Antibody Fv designs against a Rhodobacterales PepSY domain-containing protein

The surface the antibody covers on this PepSY domain-containing protein from Rhodobacterales runs from one face of a helix, across the neighbouring strands, to nearby loops. It mixes aliphatic side chains with acidic residues and arginines. Every structure and every effect on binding described here is computed, and none is measured.

Target sequence: MKPLIPVLVLALGPVGPALAQDAARPLSAIIADLEAQGYRIADIDVDRASIDVDATAPDGRRVDLRVDSGSGAILAETRDD

Starting Fv: VH: EVKLHQSGAELVNPGASVKISCKAPGYNINFFYMEWVKQRPGHGLEWIGEIFHLIGKTNYNEKFKDKATFTADTSSNTAYMQLSSLTSDDSAVYYCAKDDIRYWGQGTTVTVSS VL: DIELTQSPSSMYASLGERVTITCKASQDIFNNLNWFQQKPGKSPKTLIYHADKLEDGVPSRFSGSGSGQDYSLIISSLEFEDMGIYYCLQSFKLPFTFGGGTKLELK

A model of the two together, with the target as the first chain:
């Protein structure tokens, strides 16, 4: 009798598509998402790798956000005062 | 120094519309809320609403949602407020403002003839 | 809507006097409050923003204080040019709302 074949080793091509690759998101979509999270945008300064955003946080505090220009992830939040 | 520049005074007939312009030299109209404010003697200052052109967002004070319409034009870097179906109650000074109403335009007087 | 109650609605004060104008919000506004001065025939001029920050070019005799619901504009030594109407504004929640104004007259 043949031994077990390593067939159960994991027929594991990527289960999902590689479409989860971060395409650079439009600035409008990134800013709309921040507003949807409850930030009120006061000013935007676009740099090469980041977007600097002055905002009012959902709790009413004035904050400065550093936002990734590709993904829109908030990289840092610091108090404006 | 932030300077907002508004279009000139308007004398208009009842039932007509008027369109007020506002420019913010040195600032990109897509990157901030433009605020609009009404001032009439006996009624103080009233927030009309705002536009954030980059994301296509407008917020209207419920009192003015059937009166005012906000637009902006990126190519001319200009924000607009249109007032429709004018009546004597619309005779007022109208301001644009920036940065949560920290910087004010010079005002535009609208007079609706009787 | 957040109501702002300004007090007093009008007042007389002498040159050199310390003047205090108050603005009470109907709920916490987290220092999202501006103070303006308006002279006849002119647009409003911002004196104080974010409750206590002095706008560039505004004389240092003006100051703002307060937190939560209770805010004050202070003129440490009144000058003739300070005559006019003073307004507060909250920018914490839509609709943005203004105080009713304080008319300051010299005597």
């Amino acid at each position: 009798m043949k031994p077990l074949i390593p067939v159960l080793v994991l027929a594991l091509g990527p289960v999902g598509p590689a479409l989860a690759q971060d395409a650079a998101r439009p600035l409008s979509a990134i800013i709309a998402d921040l507003e949807a999270q409850g930030y009120r945008i006061a000013d935007i300064d676009v740099d090469r790798a980041s977007i600097d955003v002055d905002a009012t946080a959902p709790d009413g505090r004035r904050v400065d956000l550093r936002v990734d220009s590709g993904s829109g992830a908030i990289l840092a939040e610091t108090r404006d005062d | 120094e932030v300077k907002l520049h508004q279009s000139g005074a308007e004398l208009v007939n009842p039932g007509a519309s008027v369109k007020i312009s506002c420019k913010a030299p040195g600032y990109n109209i897509n990157f901030f809320y433009m605020e609009w404010v009404k001032q009439r003697p006996g009624h103080g200052l009233e927030w009309i609403g705002e536009i954030f052109h980059l994301i296509g967002k407008t917020n209207y004070n419920e009192k003015f949602k059937d009166k005012a319409t906000f637009t902006a034009d990126t190519s001319s870097n200009t924000a607009y407020m249109q007032l429709s179906s004018l009546t004597s109650d619309d005779s007022a000074v109208y301001y644009c403002a920036k940065d949560d109403i920290r910087y004010w335009g010079q005002g535009t007087t609208v007079t609706v003839s009787s | 809507d957040i109501e702002l109650t300004q007090s007093p609605s009008s007042m007389y004060a002498s040159l050199g006097e310390r003047v205090t104008i108050t603005c009470k919000a109907s709920q916490d506004i987290f220092n999202n409050l501006n103070w303006f001065q308006q002279k006849p025939g002119k647009s409003p001029k911002t004196l104080i923003y974010h409750a206590d920050k002095l706008e560039d070019g505004v004389p240092s005799r003006f100051s703002g204080s307060g937190s939560g619901q209770d805010y004050s504009l202070i003129i440490s030594s009144l000058e003739f040019e300070d005559m006019g109407i003073y307004y507060c504004l909250q920018s914490f929640k839509l609709p943005f709302t203004f105080g009713g104004g304080t008319k300051l007259e010299l005597k």

Numbering is sequential along each chain. Antibody residues are marked HC (heavy chain) or LC (light chain), and all others belong to the target. Each design is made from the running best, initially the starting Fv, and compared with it.

The first design changes LC leucine 94 to isoleucine, in CDR-L3, and the predicted effect is negative. Both side chains only graze target Arg40. Moving the branch closer to the backbone might disturb the loop, but the contacts offer no explanation. The leucine stays.

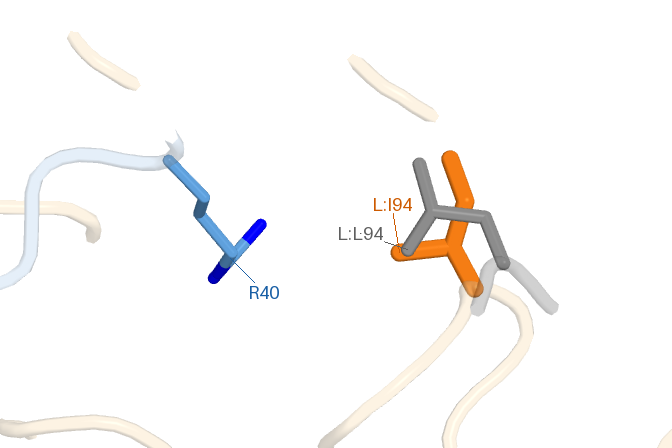
LC leucine 94 to isoleucine beside target Arg40, with the old side chain in gray, the new one in orange and target residues in blue. Each close-up shows one of several predicted models, with close polar atoms joined by dashes; the text counts only contacts that most of the models share.

Next come three replacements together: HC tyrosine 33 to leucine in CDR-H1, HC phenylalanine 52 to proline in CDR-H2 and LC phenylalanine 30 to isoleucine in CDR-L1. The design is far inferior by the score and is dropped. HC Tyr33 hydrogen-bonds to target Glu35 and lies against Arg40, whereas the leucine contacts Ile41 and Ala42, pairing backbones with the latter. HC Phe52 covers target Ile31, Ile41 and Ile44, but the proline makes no lasting contact. LC Ile30 still rests on Gly60. Some new contacts form nearby, while HC Lys57 loses its salt bridge to Glu35. Uncovering the three isoleucines is a plausible cause, though the replacements cannot be separated.

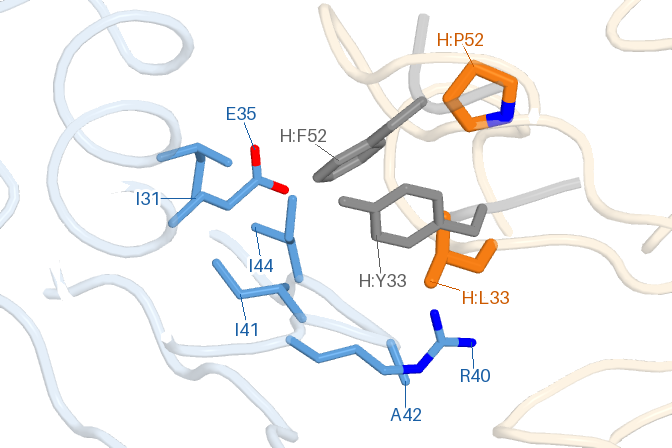
HC tyrosine 33 to leucine and HC phenylalanine 52 to proline, with target Ile31, Glu35, Arg40, Ile41, Ala42 and Ile44.

Changing only HC phenylalanine 52 to tyrosine has a strongly negative predicted effect. The ring keeps target Ile31 and Ile41 but loses Ile44, and a new salt bridge from HC Lys98 to Asp43 does not compensate. The added hydroxyl probably fits poorly among aliphatic side chains, which offer it no hydrogen-bond partner. Phenylalanine is retained.

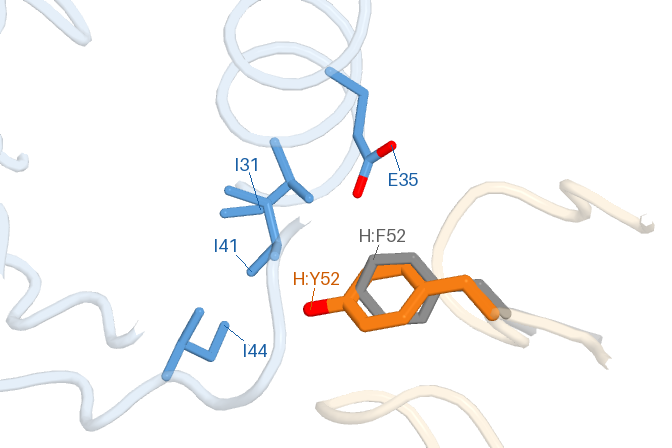
HC phenylalanine 52 to tyrosine, with target Ile31, Glu35, Ile41 and Ile44.

In CDR-H3, HC aspartate 100 to glutamine is superior by the score and becomes the running best. The aspartate forms salt bridges with target Arg40 and Arg62. The glutamine gives up both, lying along Arg40 and hydrogen-bonding to Thr56, and LC His50 also loses its hydrogen bond to Arg62. Salt bridges carry a cost in desolvation, so a longer, neutral side chain that reaches the threonine may be the better bargain in this setting.

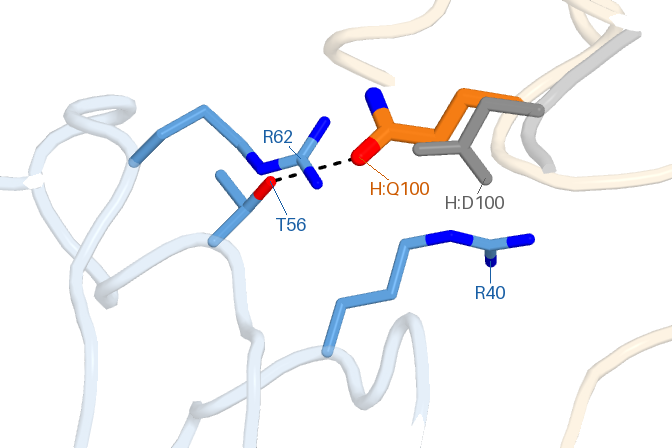
HC aspartate 100 to glutamine, with target Arg40, Thr56 and Arg62.

With HC phenylalanine 52 to lysine, the predicted effect is large and negative, and the design is set aside. The lysine hydrogen-bonds to the backbone of target Ile41 but reproduces none of the ring's packing on the three isoleucines. Together with the tyrosine result, this suggests that the site favors a wholly nonpolar side chain.

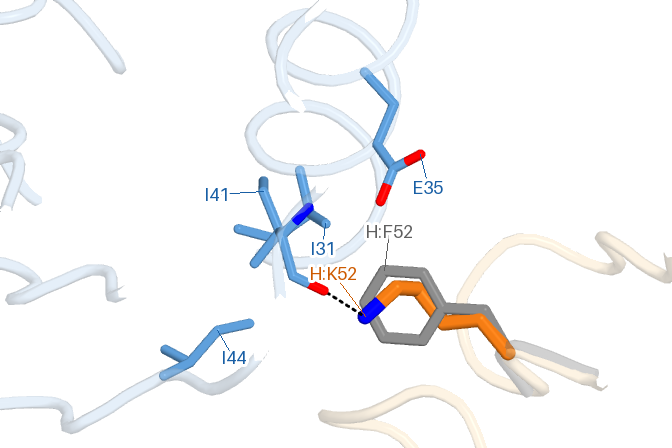
HC phenylalanine 52 to lysine, with target Ile31, Glu35, Ile41 and Ile44.

Further along CDR-H2, HC leucine 54 to tyrosine proves far inferior by the score. The leucine sits against target Leu27, Ser28 and Ile31 on the helix, and the tyrosine keeps only Leu27. CDR-H1 gains contacts with the strand at Ile41, Asp43 and Ile44, but HC Tyr33 no longer packs against Glu35 or Arg40, and the salt bridge from HC Glu35 to target Arg40 breaks. The ring seems too bulky for this spot, shifting the whole antibody. Leucine remains.

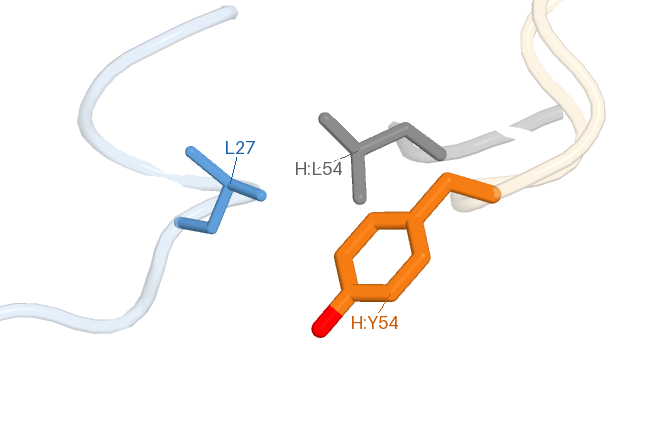
HC leucine 54 to tyrosine near target Leu27, with the old binder laid onto the new pose.

Another design combines HC isoleucine 55 to asparagine in CDR-H2 with HC glutamine 100 to aspartate and HC isoleucine 101 to arginine in CDR-H3. Its predicted effect is strongly negative, and it is discarded. The model cannot place this antibody reliably, so only the old contacts can be read. HC Ile55 spans target Ser28, Ile31, Ala32 and Glu35, HC Gln100 touches Arg40 and Thr56, and HC Ile101 has no stable contact. Putting a polar amide on the helix face could be costly, but the share of each replacement is unknown.

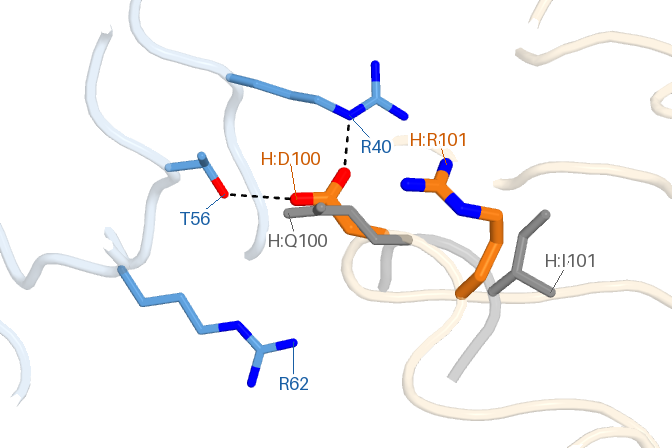
HC glutamine 100 to aspartate and HC isoleucine 101 to arginine, with target Arg40, Thr56 and Arg62.

HC phenylalanine 31 to tryptophan and HC tyrosine 33 to serine, both in CDR-H1, are tried with LC asparagine 32 to arginine in CDR-L1. By the score this is far inferior, and none is kept. Again there is no trustworthy model of the complex. In the running best, HC Phe31 covers target Leu27 and Ile44, HC Tyr33 engages Glu35 and Arg40, and LC Asn32 hydrogen-bonds to the Gly60 backbone. Crowding by tryptophan, a gap left by serine or an extra positive charge near Arg62 might each contribute.

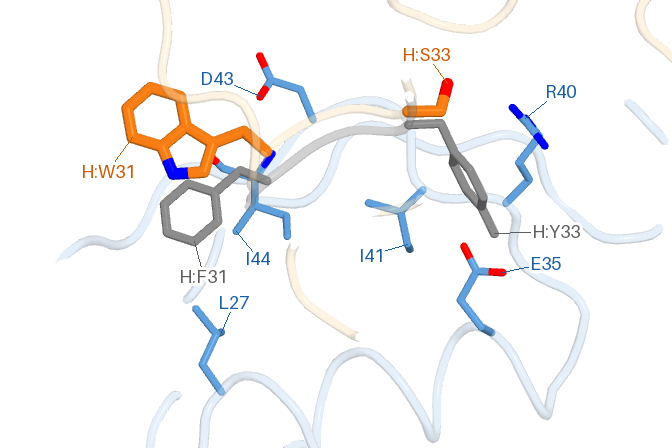
HC phenylalanine 31 to tryptophan and HC tyrosine 33 to serine, laid onto the earlier design's pose, with target Leu27, Glu35, Arg40, Ile41, Asp43 and Ile44.

For LC phenylalanine 30 to histidine the predicted effect is positive, making this the running best. At this stage either ring merely brushes target Asp59 and Gly60. A smaller, more polar ring may suit the rim of the interface, but no change in contacts accounts for the gain.

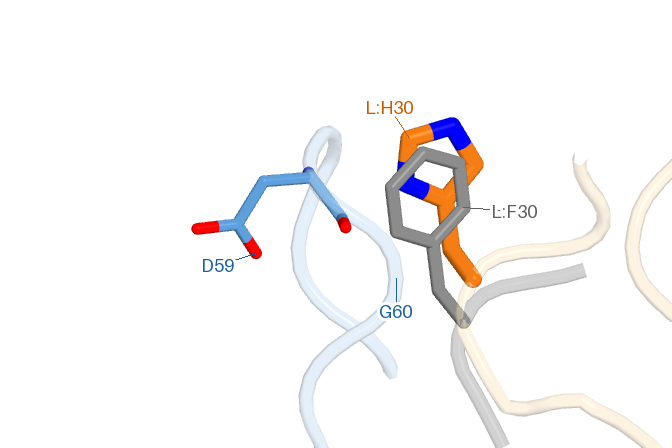
LC phenylalanine 30 to histidine, with target Asp59 and Gly60.

HC tyrosine 33 to lysine is about level by the score, so the running best stands. The contacts nevertheless change considerably. In place of the tyrosine's hydrogen bond, the lysine makes a salt bridge to target Glu35. It also lies against Ile41, hydrogen-bonds to that residue's backbone and pairs its own backbone with Ala42. HC Phe31 pairs backbones with Ile44, and HC Phe32 meets Asp43. Against this, target Arg40 loses its salt bridges to HC Glu35 and HC Glu50 and its contact with HC Gln100, and HC Asp99 comes close to the like-charged Asp43. The gains and losses appear to cancel.

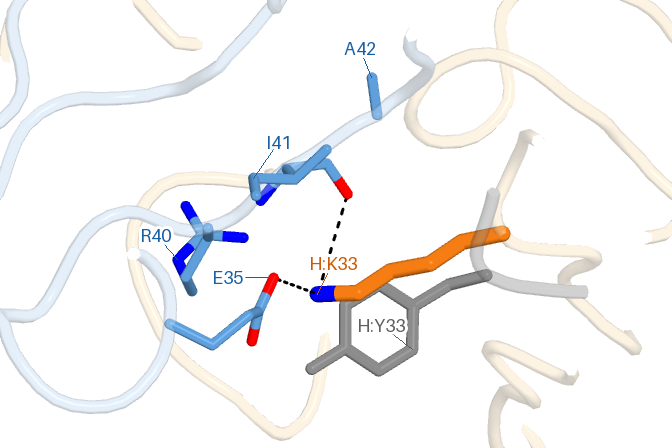
HC tyrosine 33 to lysine, with target Glu35, Arg40, Ile41 and Ala42.

When HC tyrosine 33 to lysine is joined by HC aspartate 99 to serine in CDR-H3 and LC phenylalanine 92 to leucine in CDR-L3, the predicted effect is positive. All three are carried forward. The lysine and its neighbours engage Glu35 and the strand as before, although its charge sits near Arg40, which again loses its salt bridge to HC Glu35. HC Asp99 bridges to target Arg62 but lies near Asp54, whereas the serine hydrogen-bonds to Asp43. LC Leu92 settles on Gly60, which the phenylalanine hardly reaches, and its backbone hydrogen-bonds to Arg40. Lysine alone was neutral, so the gain needs at least one of its companions. Serine may remove the repulsion that accompanies the lysine's grip on the strand, but its contribution is not separated from the leucine's.

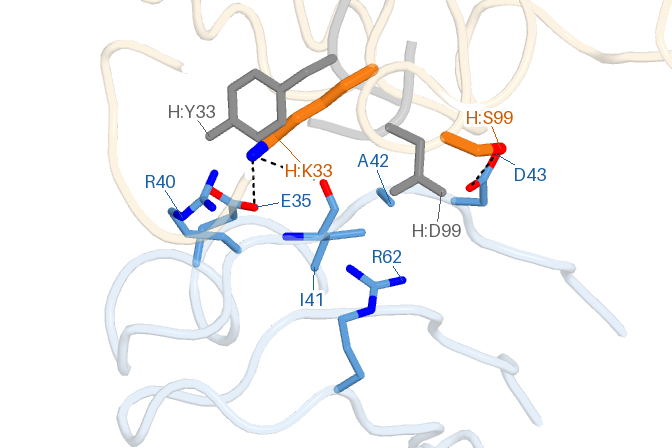
HC tyrosine 33 to lysine and HC aspartate 99 to serine, with target Glu35, Arg40, Ile41, Ala42, Asp43 and Arg62.

The predicted effect of HC phenylalanine 31 to tyrosine is neutral, and phenylalanine stays. Both rings cover target Leu27, Ile44 and Val46, and the backbone hydrogen bond to Ile44 persists. Unlike HC position 52, this site seems to have room for a hydroxyl, perhaps facing solvent.

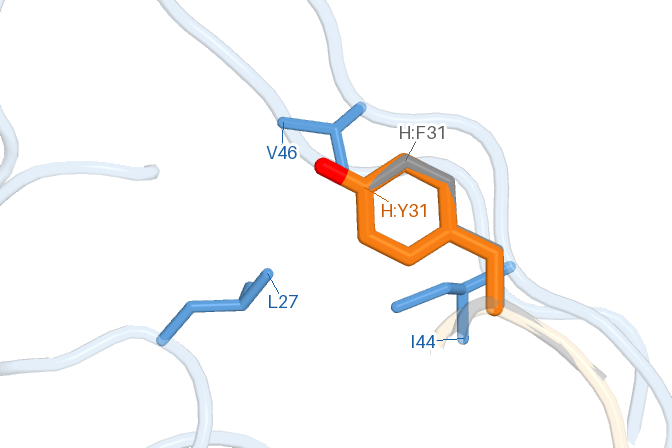
HC phenylalanine 31 to tyrosine, with target Leu27, Ile44 and Val46.

Combining HC serine 99 to glutamate with LC leucine 92 to asparagine and LC lysine 93 to threonine, in the two CDR3 loops, gives a design that is inferior by the score and is not kept. The glutamate gains a salt bridge to target Arg62, but gives up the hydrogen bond to Asp43 and brings negative charge near both Asp43 and Asp54. LC Asn92 keeps the backbone bond to Arg40 while losing Gly60, and LC position 93 only skims Arg40 either way. LC His50 also loses its hydrogen bond to Arg62. Repulsion and lost packing are both plausible causes.

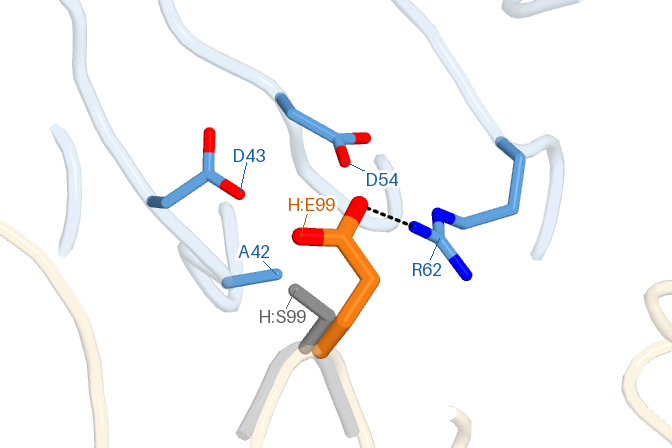
HC serine 99 to glutamate, with target Ala42, Asp43, Asp54 and Arg62.

HC phenylalanine 52 to isoleucine, HC glutamine 100 to tyrosine and, in CDR-L2, LC histidine 50 to asparagine together have a negative predicted effect, leaving the running best unchanged. HC Tyr100 makes broader contact than the glutamine, lying against target Arg40, Ala42, Thr56 and Arg62 and hydrogen-bonding to Arg40 and Thr56. However, HC Ile52 touches Glu35 instead of Ile31 and Ile41, and LC Asn50 keeps the hydrogen bond to Arg62 without the histidine's packing. HC Lys33 also slips off Ile41, and HC Ile55 off Glu35. These losses may outweigh anything the tyrosine adds, though its own effect is unknown.

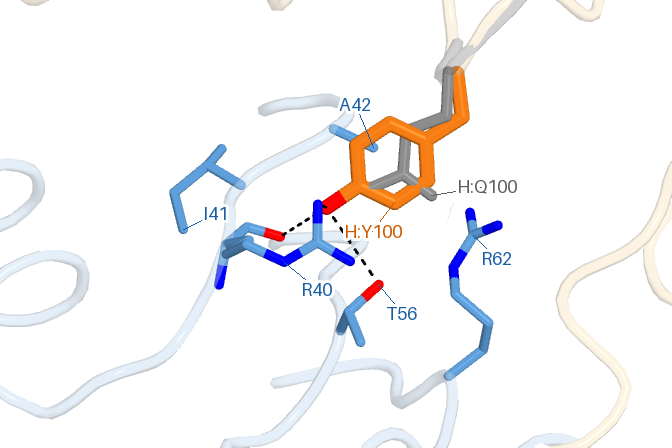
HC glutamine 100 to tyrosine, with target Arg40, Ile41, Ala42, Thr56 and Arg62.

Reverting HC glutamine 100 to aspartate makes no clear difference by the score, and glutamine is retained. Here the glutamine rests on target Ala42 and hydrogen-bonds to Thr56 and Arg62. The aspartate trades these for salt bridges to both arginines, and HC Glu35 regains its bridge to Arg40. The earlier advantage of glutamine therefore seems to depend on its surroundings, possibly on whether HC position 99 is also acidic.

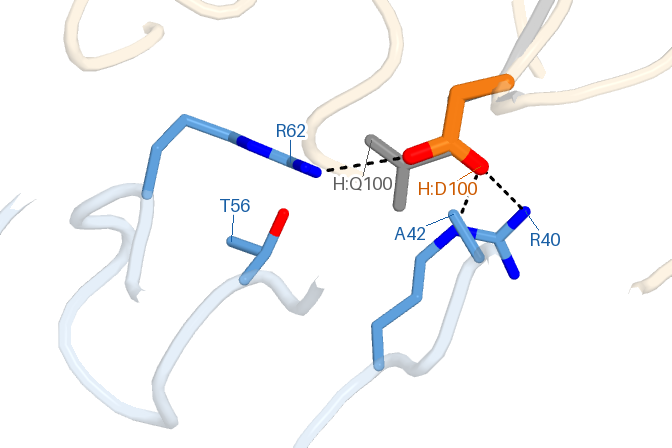
HC glutamine 100 to aspartate, with target Arg40, Ala42, Thr56 and Arg62.

The best design overall carries HC Lys33, HC Ser99, HC Gln100, LC His30 and LC Leu92. It is far superior to the starting Fv by the score, and its interface is predicted with confidence.

Final Fv: VH: EVKLHQSGAELVNPGASVKISCKAPGYNINFFKMEWVKQRPGHGLEWIGEIFHLIGKTNYNEKFKDKATFTADTSSNTAYMQLSSLTSDDSAVYYCAKSQIRYWGQGTTVTVSS VL: DIELTQSPSSMYASLGERVTITCKASQDIHNNLNWFQQKPGKSPKTLIYHADKLEDGVPSRFSGSGSGQDYSLIISSLEFEDMGIYYCLQSLKLPFTFGGGTKLELK

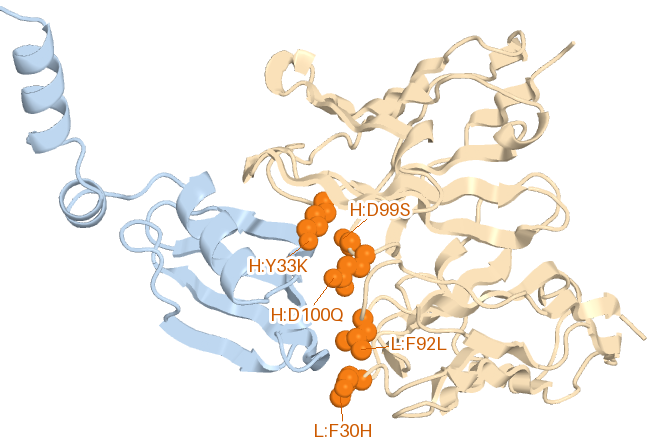
The whole final complex, with the target in pale blue, the binder in pale orange and the side chains that differ from the start as orange spheres.

The predictions favor close nonpolar cover for the target's helix and adjoining strand. That means phenylalanine at HC 52 over Ile31 and Ile41, leucine at HC 54 and isoleucine at HC 55 along the helix, and phenylalanine or tyrosine at HC 31 over Leu27, Ile44 and Val46. They argue against polar groups at HC 52 and a bulky ring at HC 54.

Around that core, the favored arrangement meets target Glu35 with HC Lys33 and HC Lys57, pairs the CDR-H1 backbone with Ala42 and Ile44, and meets Asp43 with HC Lys98 and a small neutral donor at HC 99. An acid at HC 99, near Asp43 and Asp54, looks best avoided, although it was never changed alone. Target Arg40 and Arg62 do not appear to require salt bridges: glutamine at HC 100 is predicted to do at least as well as aspartate, with LC His50 and LC Phe96 lying against the arginines. At the rim, the favored design places LC His30 and LC Leu92 beside Gly60 and keeps LC Leu94.